# Designing a minibinder against a YopX family protein

The target is a bacterial YopX family protein, and the sequence used here may be just one domain of it. The starting design is a helical minibinder of 66 residues.

Target sequence: MREIKFRGKRLDNGEWAIGLLVKMWGAWHILDWDDENTAYPVDPDTIGQYTGLKDKYGKEIREGDIIRYKEFYFVVEYKSCMAGFVASFVKDKNAYWDLNRKWVITHSVRIIGNIHDNKHLLK

Starting design: SMIEEIVSYLGEGASEDKILLEIARYFRPDEVDEDATSFKGLSVSAPQYRLFMTVYNMGKEKYENQ

The predicted pose of the binder on its target:
Amino acid sequence: MREIKFRGKRLDNGEWAIGLLVKMWGAWHILDWDDENTAYPVDPDTIGQYTGLKDKYGKEIREGDIIRYKEFYFVVEYKSCMAGFVASFVKDKNAYWDLNRKWVITHSVRIIGNIHDNKHLLK
Amino acid sequence: SMIEEIVSYLGEGASEDKILLEIARYFRPDEVDEDATSFKGLSVSAPQYRLFMTVYNMGKEKYENQ
């Protein structure tokens, strides 16, 4: 079974939590991937799913990541019309490429940040 | 860089079709035949075409501002 896991920024300290997304007491939490007794309330605007793909260095590619191909930057987004993840061009969100293993390998894709920590890369 | 290549092609008077073909080669290096002669003959999705046109227009804007 592929790993279904999420990240989210903890409300208490702003650090990333990784694990299961659960709604508890009316708020979204990340249940720690490795500790079933620990759940963090997270900022819902920062929640991003693991795509199931890794960049060329083995780093997990997640929704909201900023990835680079040569001189061009893309944001990893979920597109409901595609029922999947895409690489959306930073300069035009409607310009995108299907995010799949072949594309990631062919383009030697590297994660350079994310839209929550590295907004300056979107300009 | 692709943008600088587009500027060079525009300075040489290359057609939009020729430049779009080279952009397609840049983004699809394993899918565009080395002997392809026209962009019009390529199967291109709407979001891919939009990506290629956005990159083309970035190069054109740079060319016009030099």

The site combines aromatic strand residues of the target (Y69, F72, F74, F89, Y96 and W97) with charged loop residues such as E71, D92 and K102. The binder meets it with three helices and the loop after helix 2.

All structures and binding effects described here are computational predictions, with no experimental measurement behind them. Each candidate carries one or more substitutions in the binder and is compared with the working design, the best one so far.

## R28F

Binder R28, in the loop after helix 2, rests against target W97. With phenylalanine there, the candidate is expected to be a weaker binder. The ring touches target W97 and W103, but binder F27 loses target W97, and binder R50 and L51 lose some packing. These losses may outweigh the added aromatic contact.

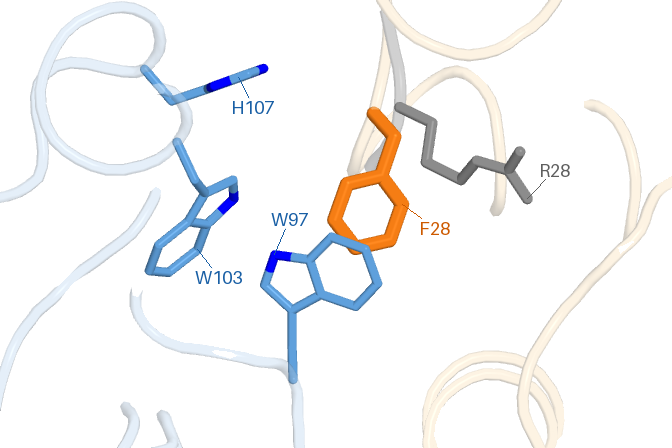
R28F beside target W97, W103 and H107, with the old side chain gray, the new one orange and target residues blue. Dashes in these pictures mark polar contacts in a single prediction; a bond that most other predictions lack is treated as absent in the text.

## S1A+P47A

Binder S1 only grazes target E71, while P47 in helix 3 lies against target Y96. Changing both to alanine is expected to hurt binding greatly. No reliable bound arrangement emerges. Losing the rigid proline ring is a plausible cause, but the two effects cannot be separated.

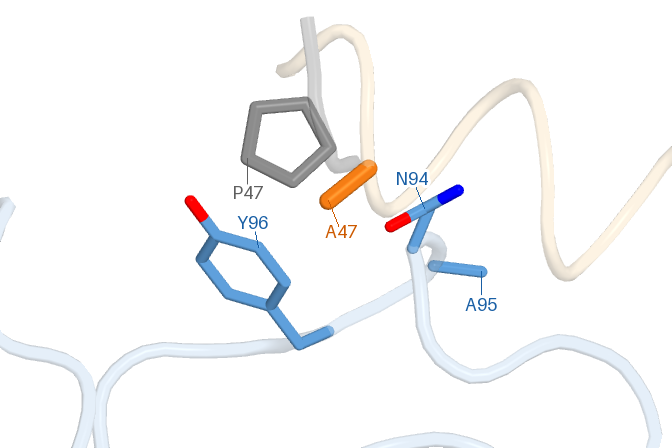
P47A overlaid on the working design's pose, with target N94, A95 and Y96.

## Y49K

Binder Y49, in helix 3, has no lasting contact with the target. Lysine is expected to leave binding about the same. It finds no partner either, and binder Y26 loses its packing on target Y69 at little apparent cost. The substitution is not kept.

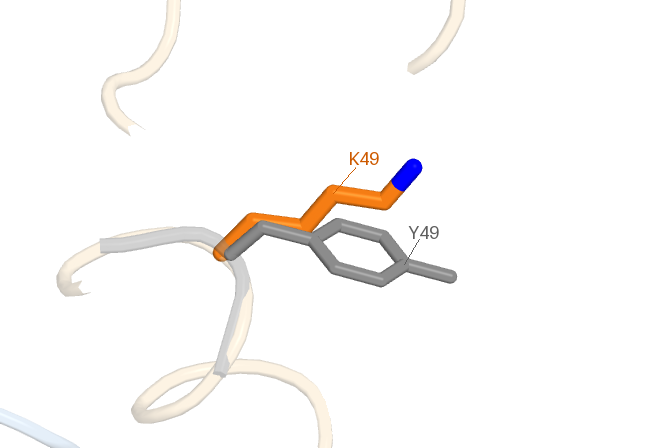
Y49K, with no target residue near enough to draw.

## D30L

Binder loop residue D30 forms a salt bridge with target K102. The leucine candidate is expected to be a weaker binder. L30 makes no consistent target contact, though binder I3 now touches target E71. The cost may come less from the missing bridge than from a bulky nonpolar group with nothing to pack against.

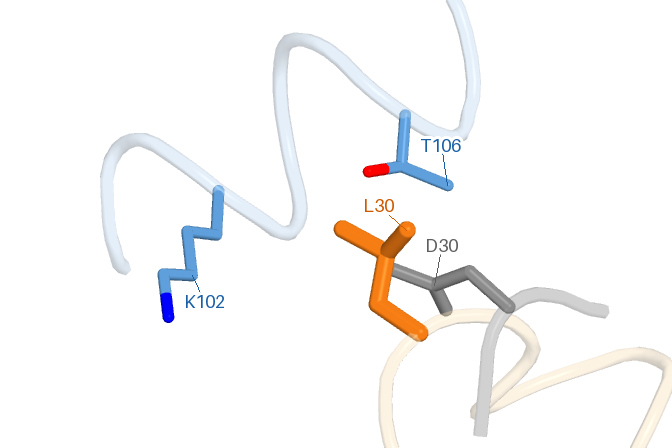
D30L near target K102 and T106.

## I3V+R50K

Binder I3 in helix 1 touches target F72. Binder R50 in helix 3 lies along target D92, N94 and A95, forming a salt bridge with D92. Together, the substitutions are expected to hurt. V3 still reaches target F72, which binder M58 now touches too, but K50 keeps only target N94 and A95. Lysine may lack the reach and geometry that let arginine pair with D92, although I3V could share the blame.

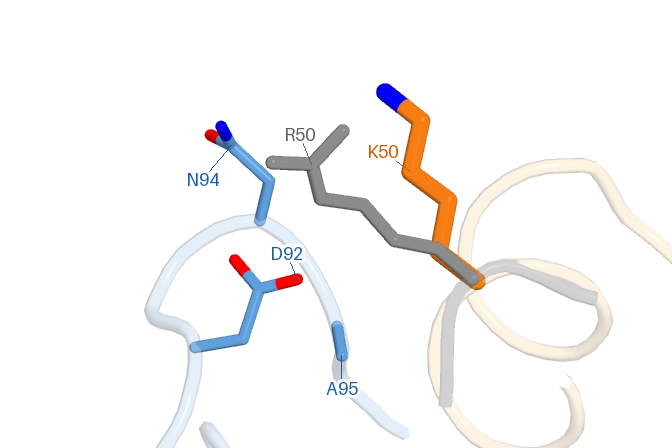
R50K with target D92, N94 and A95.

## F27Y

Binder F27 in helix 2 nestles among target Y69, F72 and W97, and its backbone hydrogen-bonds to target H107. Tyrosine is expected to make a much weaker binder. The prediction no longer settles on a dependable pose. The added hydroxyl probably lacks room or a polar partner among these rings.

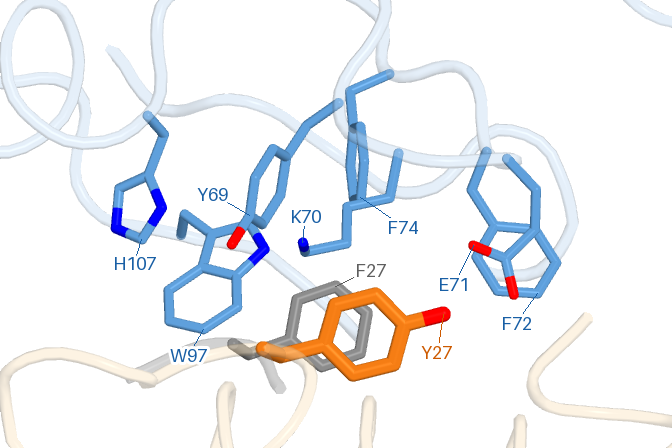
F27Y among target Y69, K70, E71, F72, F74, W97 and H107.

## D30G

This substitution removes the binder D30 side chain that pairs with target K102. Little change in binding is expected, and the working design stays. G30 has no regular contact, and binder E31 also loses its bridge to target K102. Both bridges therefore seem dispensable, suggesting that D30L suffers from something particular to leucine.

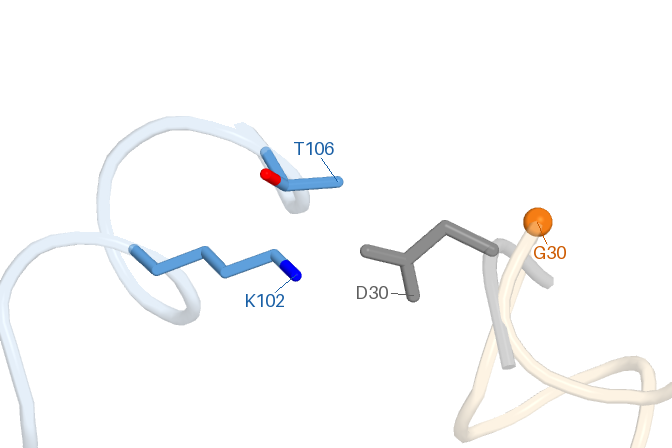
D30G near target K102 and T106.

## D17N

Binder D17 in helix 2 does not engage the target. Its neutral counterpart, asparagine, is expected to bind about equally well and is not adopted. N17 also stays clear of the target, so this charge probably matters little to the interface.

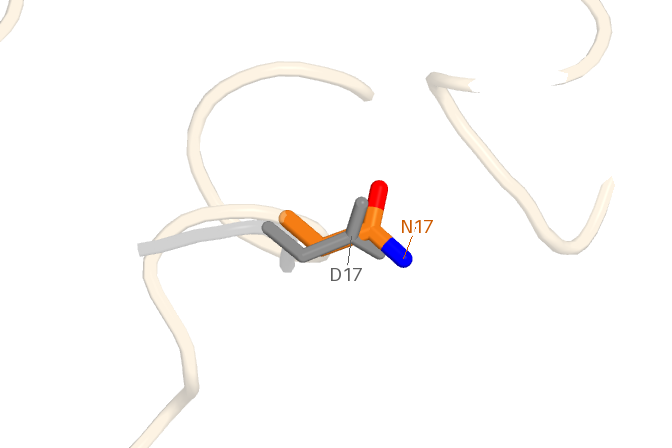
D17N, with no target residue within drawing range.

## M2D+E31Q

Binder M2 in helix 1 touches target F72 and makes a backbone hydrogen bond to target E71, while binder loop residue E31 pairs with target K102. This candidate is expected to be a far weaker binder. D2 keeps the methionine's contacts but puts a negative charge beside target E71, and Q31 has no partner. Target E71 also trades its hydrogen bond with binder Y26 for one with S1. Repulsion is a likely contributor, since D30G loses the K102 bridges harmlessly, but neither substitution is tested alone.

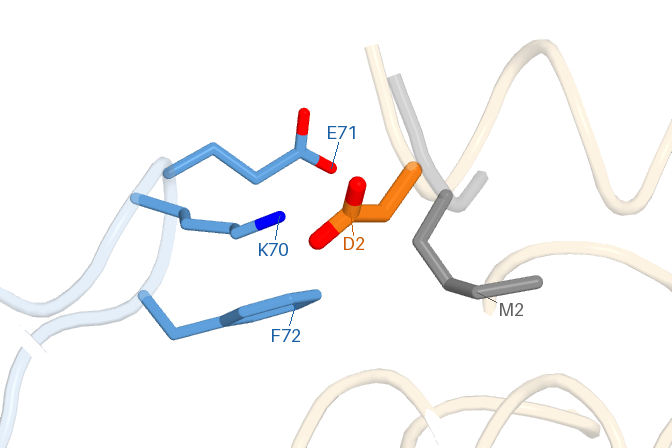
M2D beside target K70, E71 and F72.

## V55T

Binder V55 in helix 3 packs against target F72 and F89. Threonine is expected to hurt binding. T55 retains only F72, and binder M2 loses its contact with that ring. Threonine has nearly the shape of valine, so the likely problem is a hydroxyl facing a nonpolar surface.

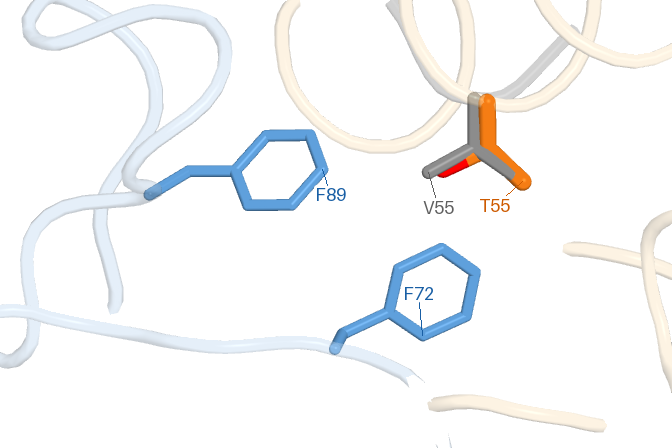
V55T with target F72 and F89.

## R28F+Y49K

Two earlier substitutions are combined: binder R28 touches target W97, and binder Y49 has no stable target contact. The pair is expected to give a stronger binder and becomes the working design. F28 sits on target W97, while K49 remains unengaged. The backbone hydrogen bond of binder F27 switches from target H107 to Y69, and binder Y26 and Q48 lose some packing. Neither substitution helps alone, and the contacts do not explain why they help together.

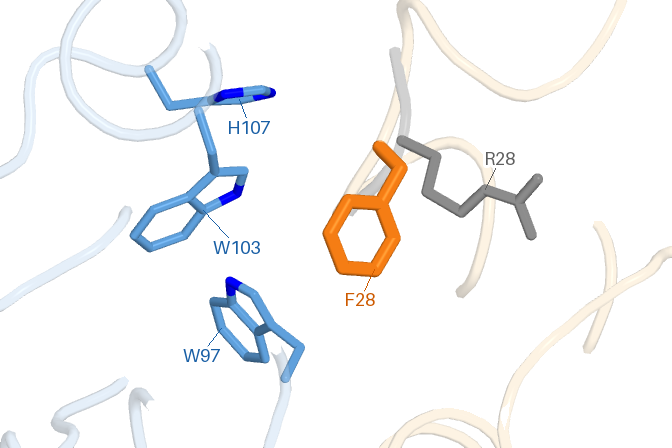
R28F, made alongside Y49K, near target W97, W103 and H107.

## P47W

Binder P47 rests on target Y96 in helix 3. Tryptophan here is expected to hurt severely. W47 contacts target W97 and D98 instead. Binder T54 and M58 gain packing, but R50 loses target N94 and D92, salt bridge included. The large ring probably disturbs how this end of the helix sits on the target.

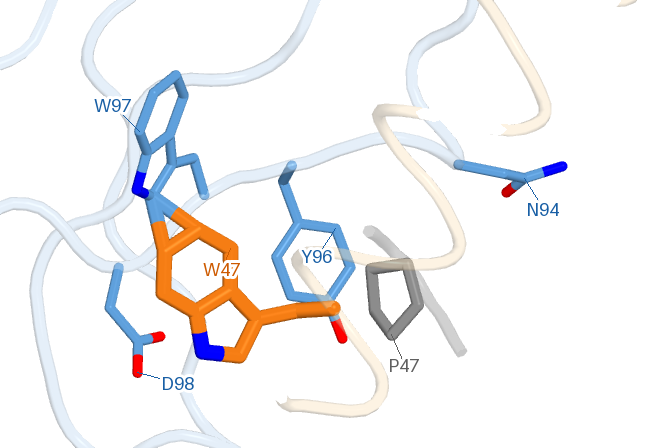
P47W with target N94, Y96, W97 and D98.

## F27M

Binder F27 now packs against target Y69, F72 and W97, with a backbone hydrogen bond to Y69. Methionine is expected to make little difference to binding, so phenylalanine stays. M27 keeps the hydrogen bond and the contact with F72, while binder Y26 and E31 pick up contacts that may compensate for the rest. Nonpolar character seems to matter more here than an aromatic ring.

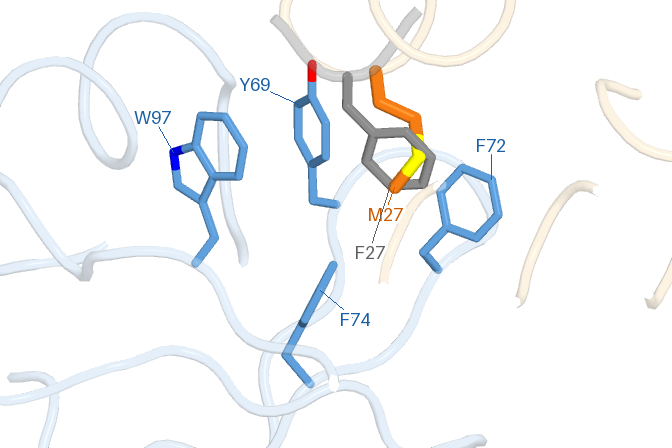
F27M among target Y69, F72, F74 and W97.

## T54A

Binder T54 in helix 3 touches target F89 and hydrogen-bonds to target D92. Alanine is expected to help binding, and it joins the working design. A54 keeps F89 and gives up the hydrogen bond. Binder P47 gains a backbone hydrogen bond with target Y96, and binder M58 gains target F72 and K91, though binder V55 loses target F89. A smaller, helix-favoring residue may let helix 3 settle more snugly.

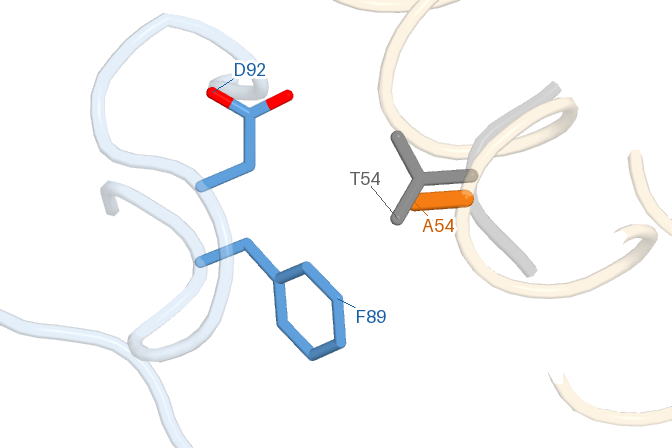
T54A beside target F89 and D92.

## F28H

In the working design, binder F28 lies against target W97 and W103. The histidine candidate is expected to be a much weaker binder. H28 retains only W97, and the backbone hydrogen bond between binder P47 and target Y96 disappears, although binder M2, F27 and F52 gain packing. A smaller, more polar ring may cover the tryptophans poorly.

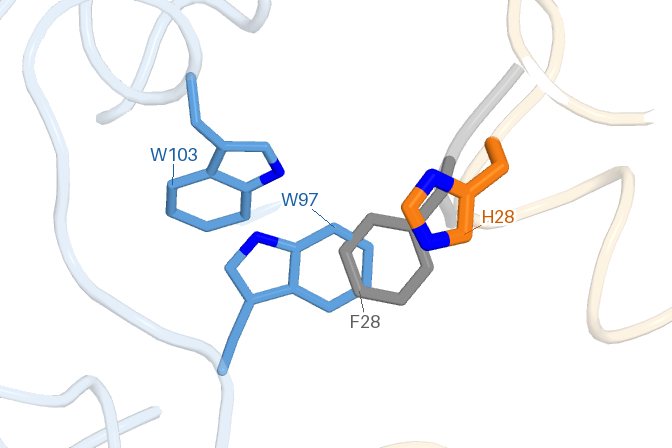
F28H with target W97 and W103.

## E31D

Binder loop residue E31 now just brushes target W103. Shortening it to aspartate is expected to give a stronger binder, and the substitution is carried forward. D31 forms a salt bridge with target R101, while binder Y26 loses its packing on target F72. The shorter side chain probably holds its charge in a better place for the arginine.

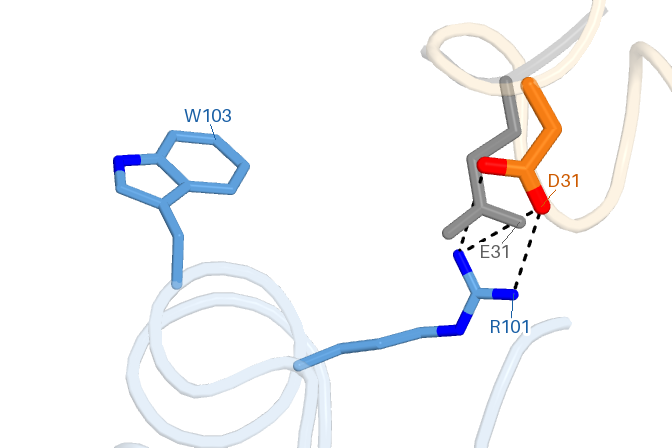
E31D near target R101 and W103.

## F27H

Binder F27 packs against target Y69 and F72 and keeps its backbone hydrogen bond to Y69. Histidine is expected to hurt binding badly. The binder shifts on the target, with H27 touching F72 and making backbone hydrogen bonds to Y69 and K70. Binder I3 loses target F72, and binder Y26 loses its hydrogen bond to target E71. As with tyrosine, a polar group seems ill suited to this position.

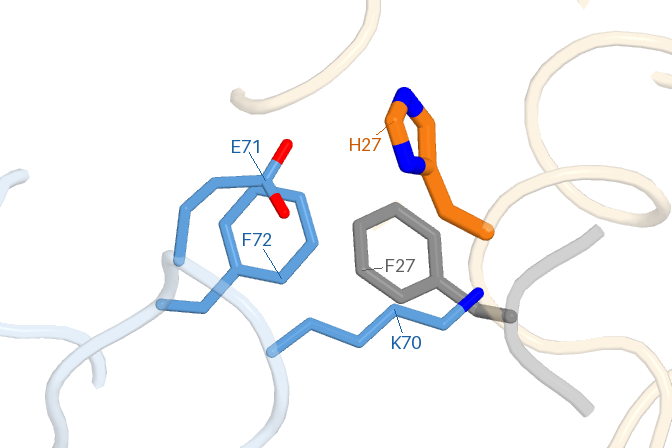
F27H with target K70, E71 and F72, the old binder overlaid on the new pose.

## F28Y

Binder F28 now contacts target Y69, W97 and R101. With tyrosine, a far weaker binder is expected. Y28 keeps W97 and R101 and gains a hydrogen bond to target D98, but it leaves Y69. The backbone hydrogen bond to target Y69 passes from binder F27 to Y26. The hydroxyl may draw the ring away from a better packing position.

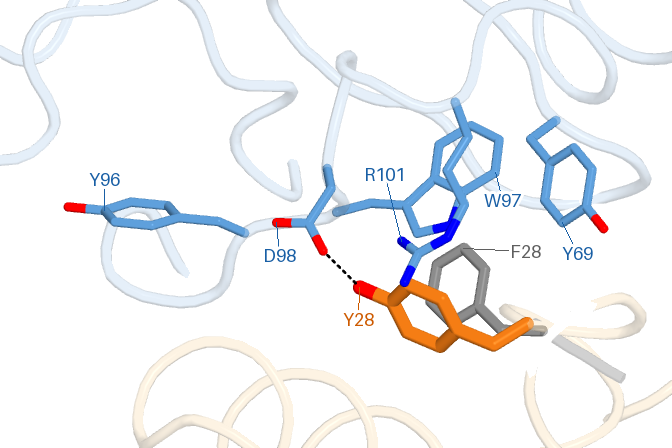
F28Y among target Y69, Y96, W97, D98 and R101.

## P47G+M58V

Both residues are in binder helix 3: P47 meets target Y96 through packing and a backbone hydrogen bond, and M58 reaches target F72, F89 and K91. The combination is expected to hurt substantially. G47 only skims target Y96 and W97, V58 falls out of contact, and binder R50 loses target D92 and N94. Smaller side chains probably loosen both ends of the helix's contact surface, though their shares of the loss are unknown.

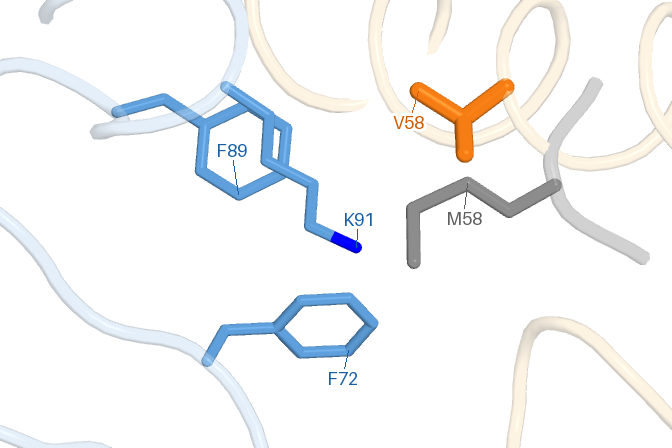
M58V with target F72, F89 and K91.

## The best design

The best design carries R28F+E31D+Y49K+T54A. It is expected to be a much stronger binder than the starting design, and its interface is predicted with confidence.

Final sequence: SMIEEIVSYLGEGASEDKILLEIARYFFPDDVDEDATSFKGLSVSAPQKRLFMAVYNMGKEKYENQ

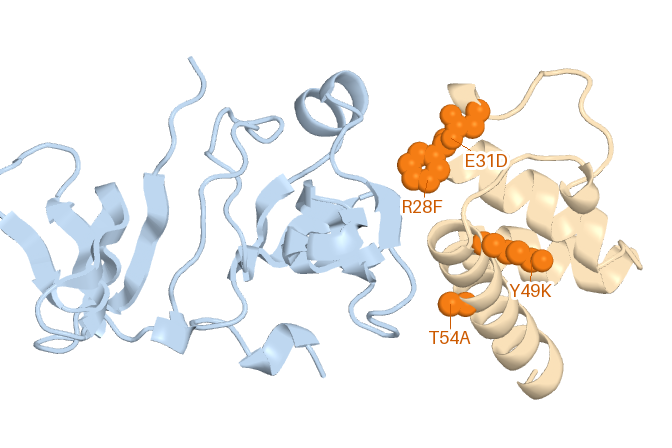
The final complex, with the target pale blue, the binder pale orange and side chains that differ from the start shown as orange spheres.

## What this target wants from a binder

The predictions favor nonpolar side chains over the target's aromatic surface. Binder I3, F27, V55 and M58 gather around target F72, while binder L51, A54 and M58 cover target F89. Position 27 accepts phenylalanine or methionine, and position 54 does better with alanine than threonine. Phenylalanine at binder position 28 covers target Y69, W97 and R101, but its advantage over arginine appears only alongside Y49K.

Around this core, the favored design keeps binder P47 against target Y96, with both P47 and Q48 making backbone hydrogen bonds to it. Binder D31 pairs with target R101, binder R50 pairs with target D92, and binder Y26 hydrogen-bonds to target E71. The evidence for R50 and M58 is less direct, because each is changed only together with another residue. The charges at binder positions 17 and 30 appear optional.

The predictions disfavor tyrosine or histidine at binder positions 27 and 28, threonine at 55 and leucine at 30. Every candidate that replaces P47 fares much worse, and an acidic residue at position 2, beside target E71, is probably best avoided. A new hydrogen bond is no guarantee of improvement: F28Y adds one and is expected to hurt, while T54A removes one and is expected to help.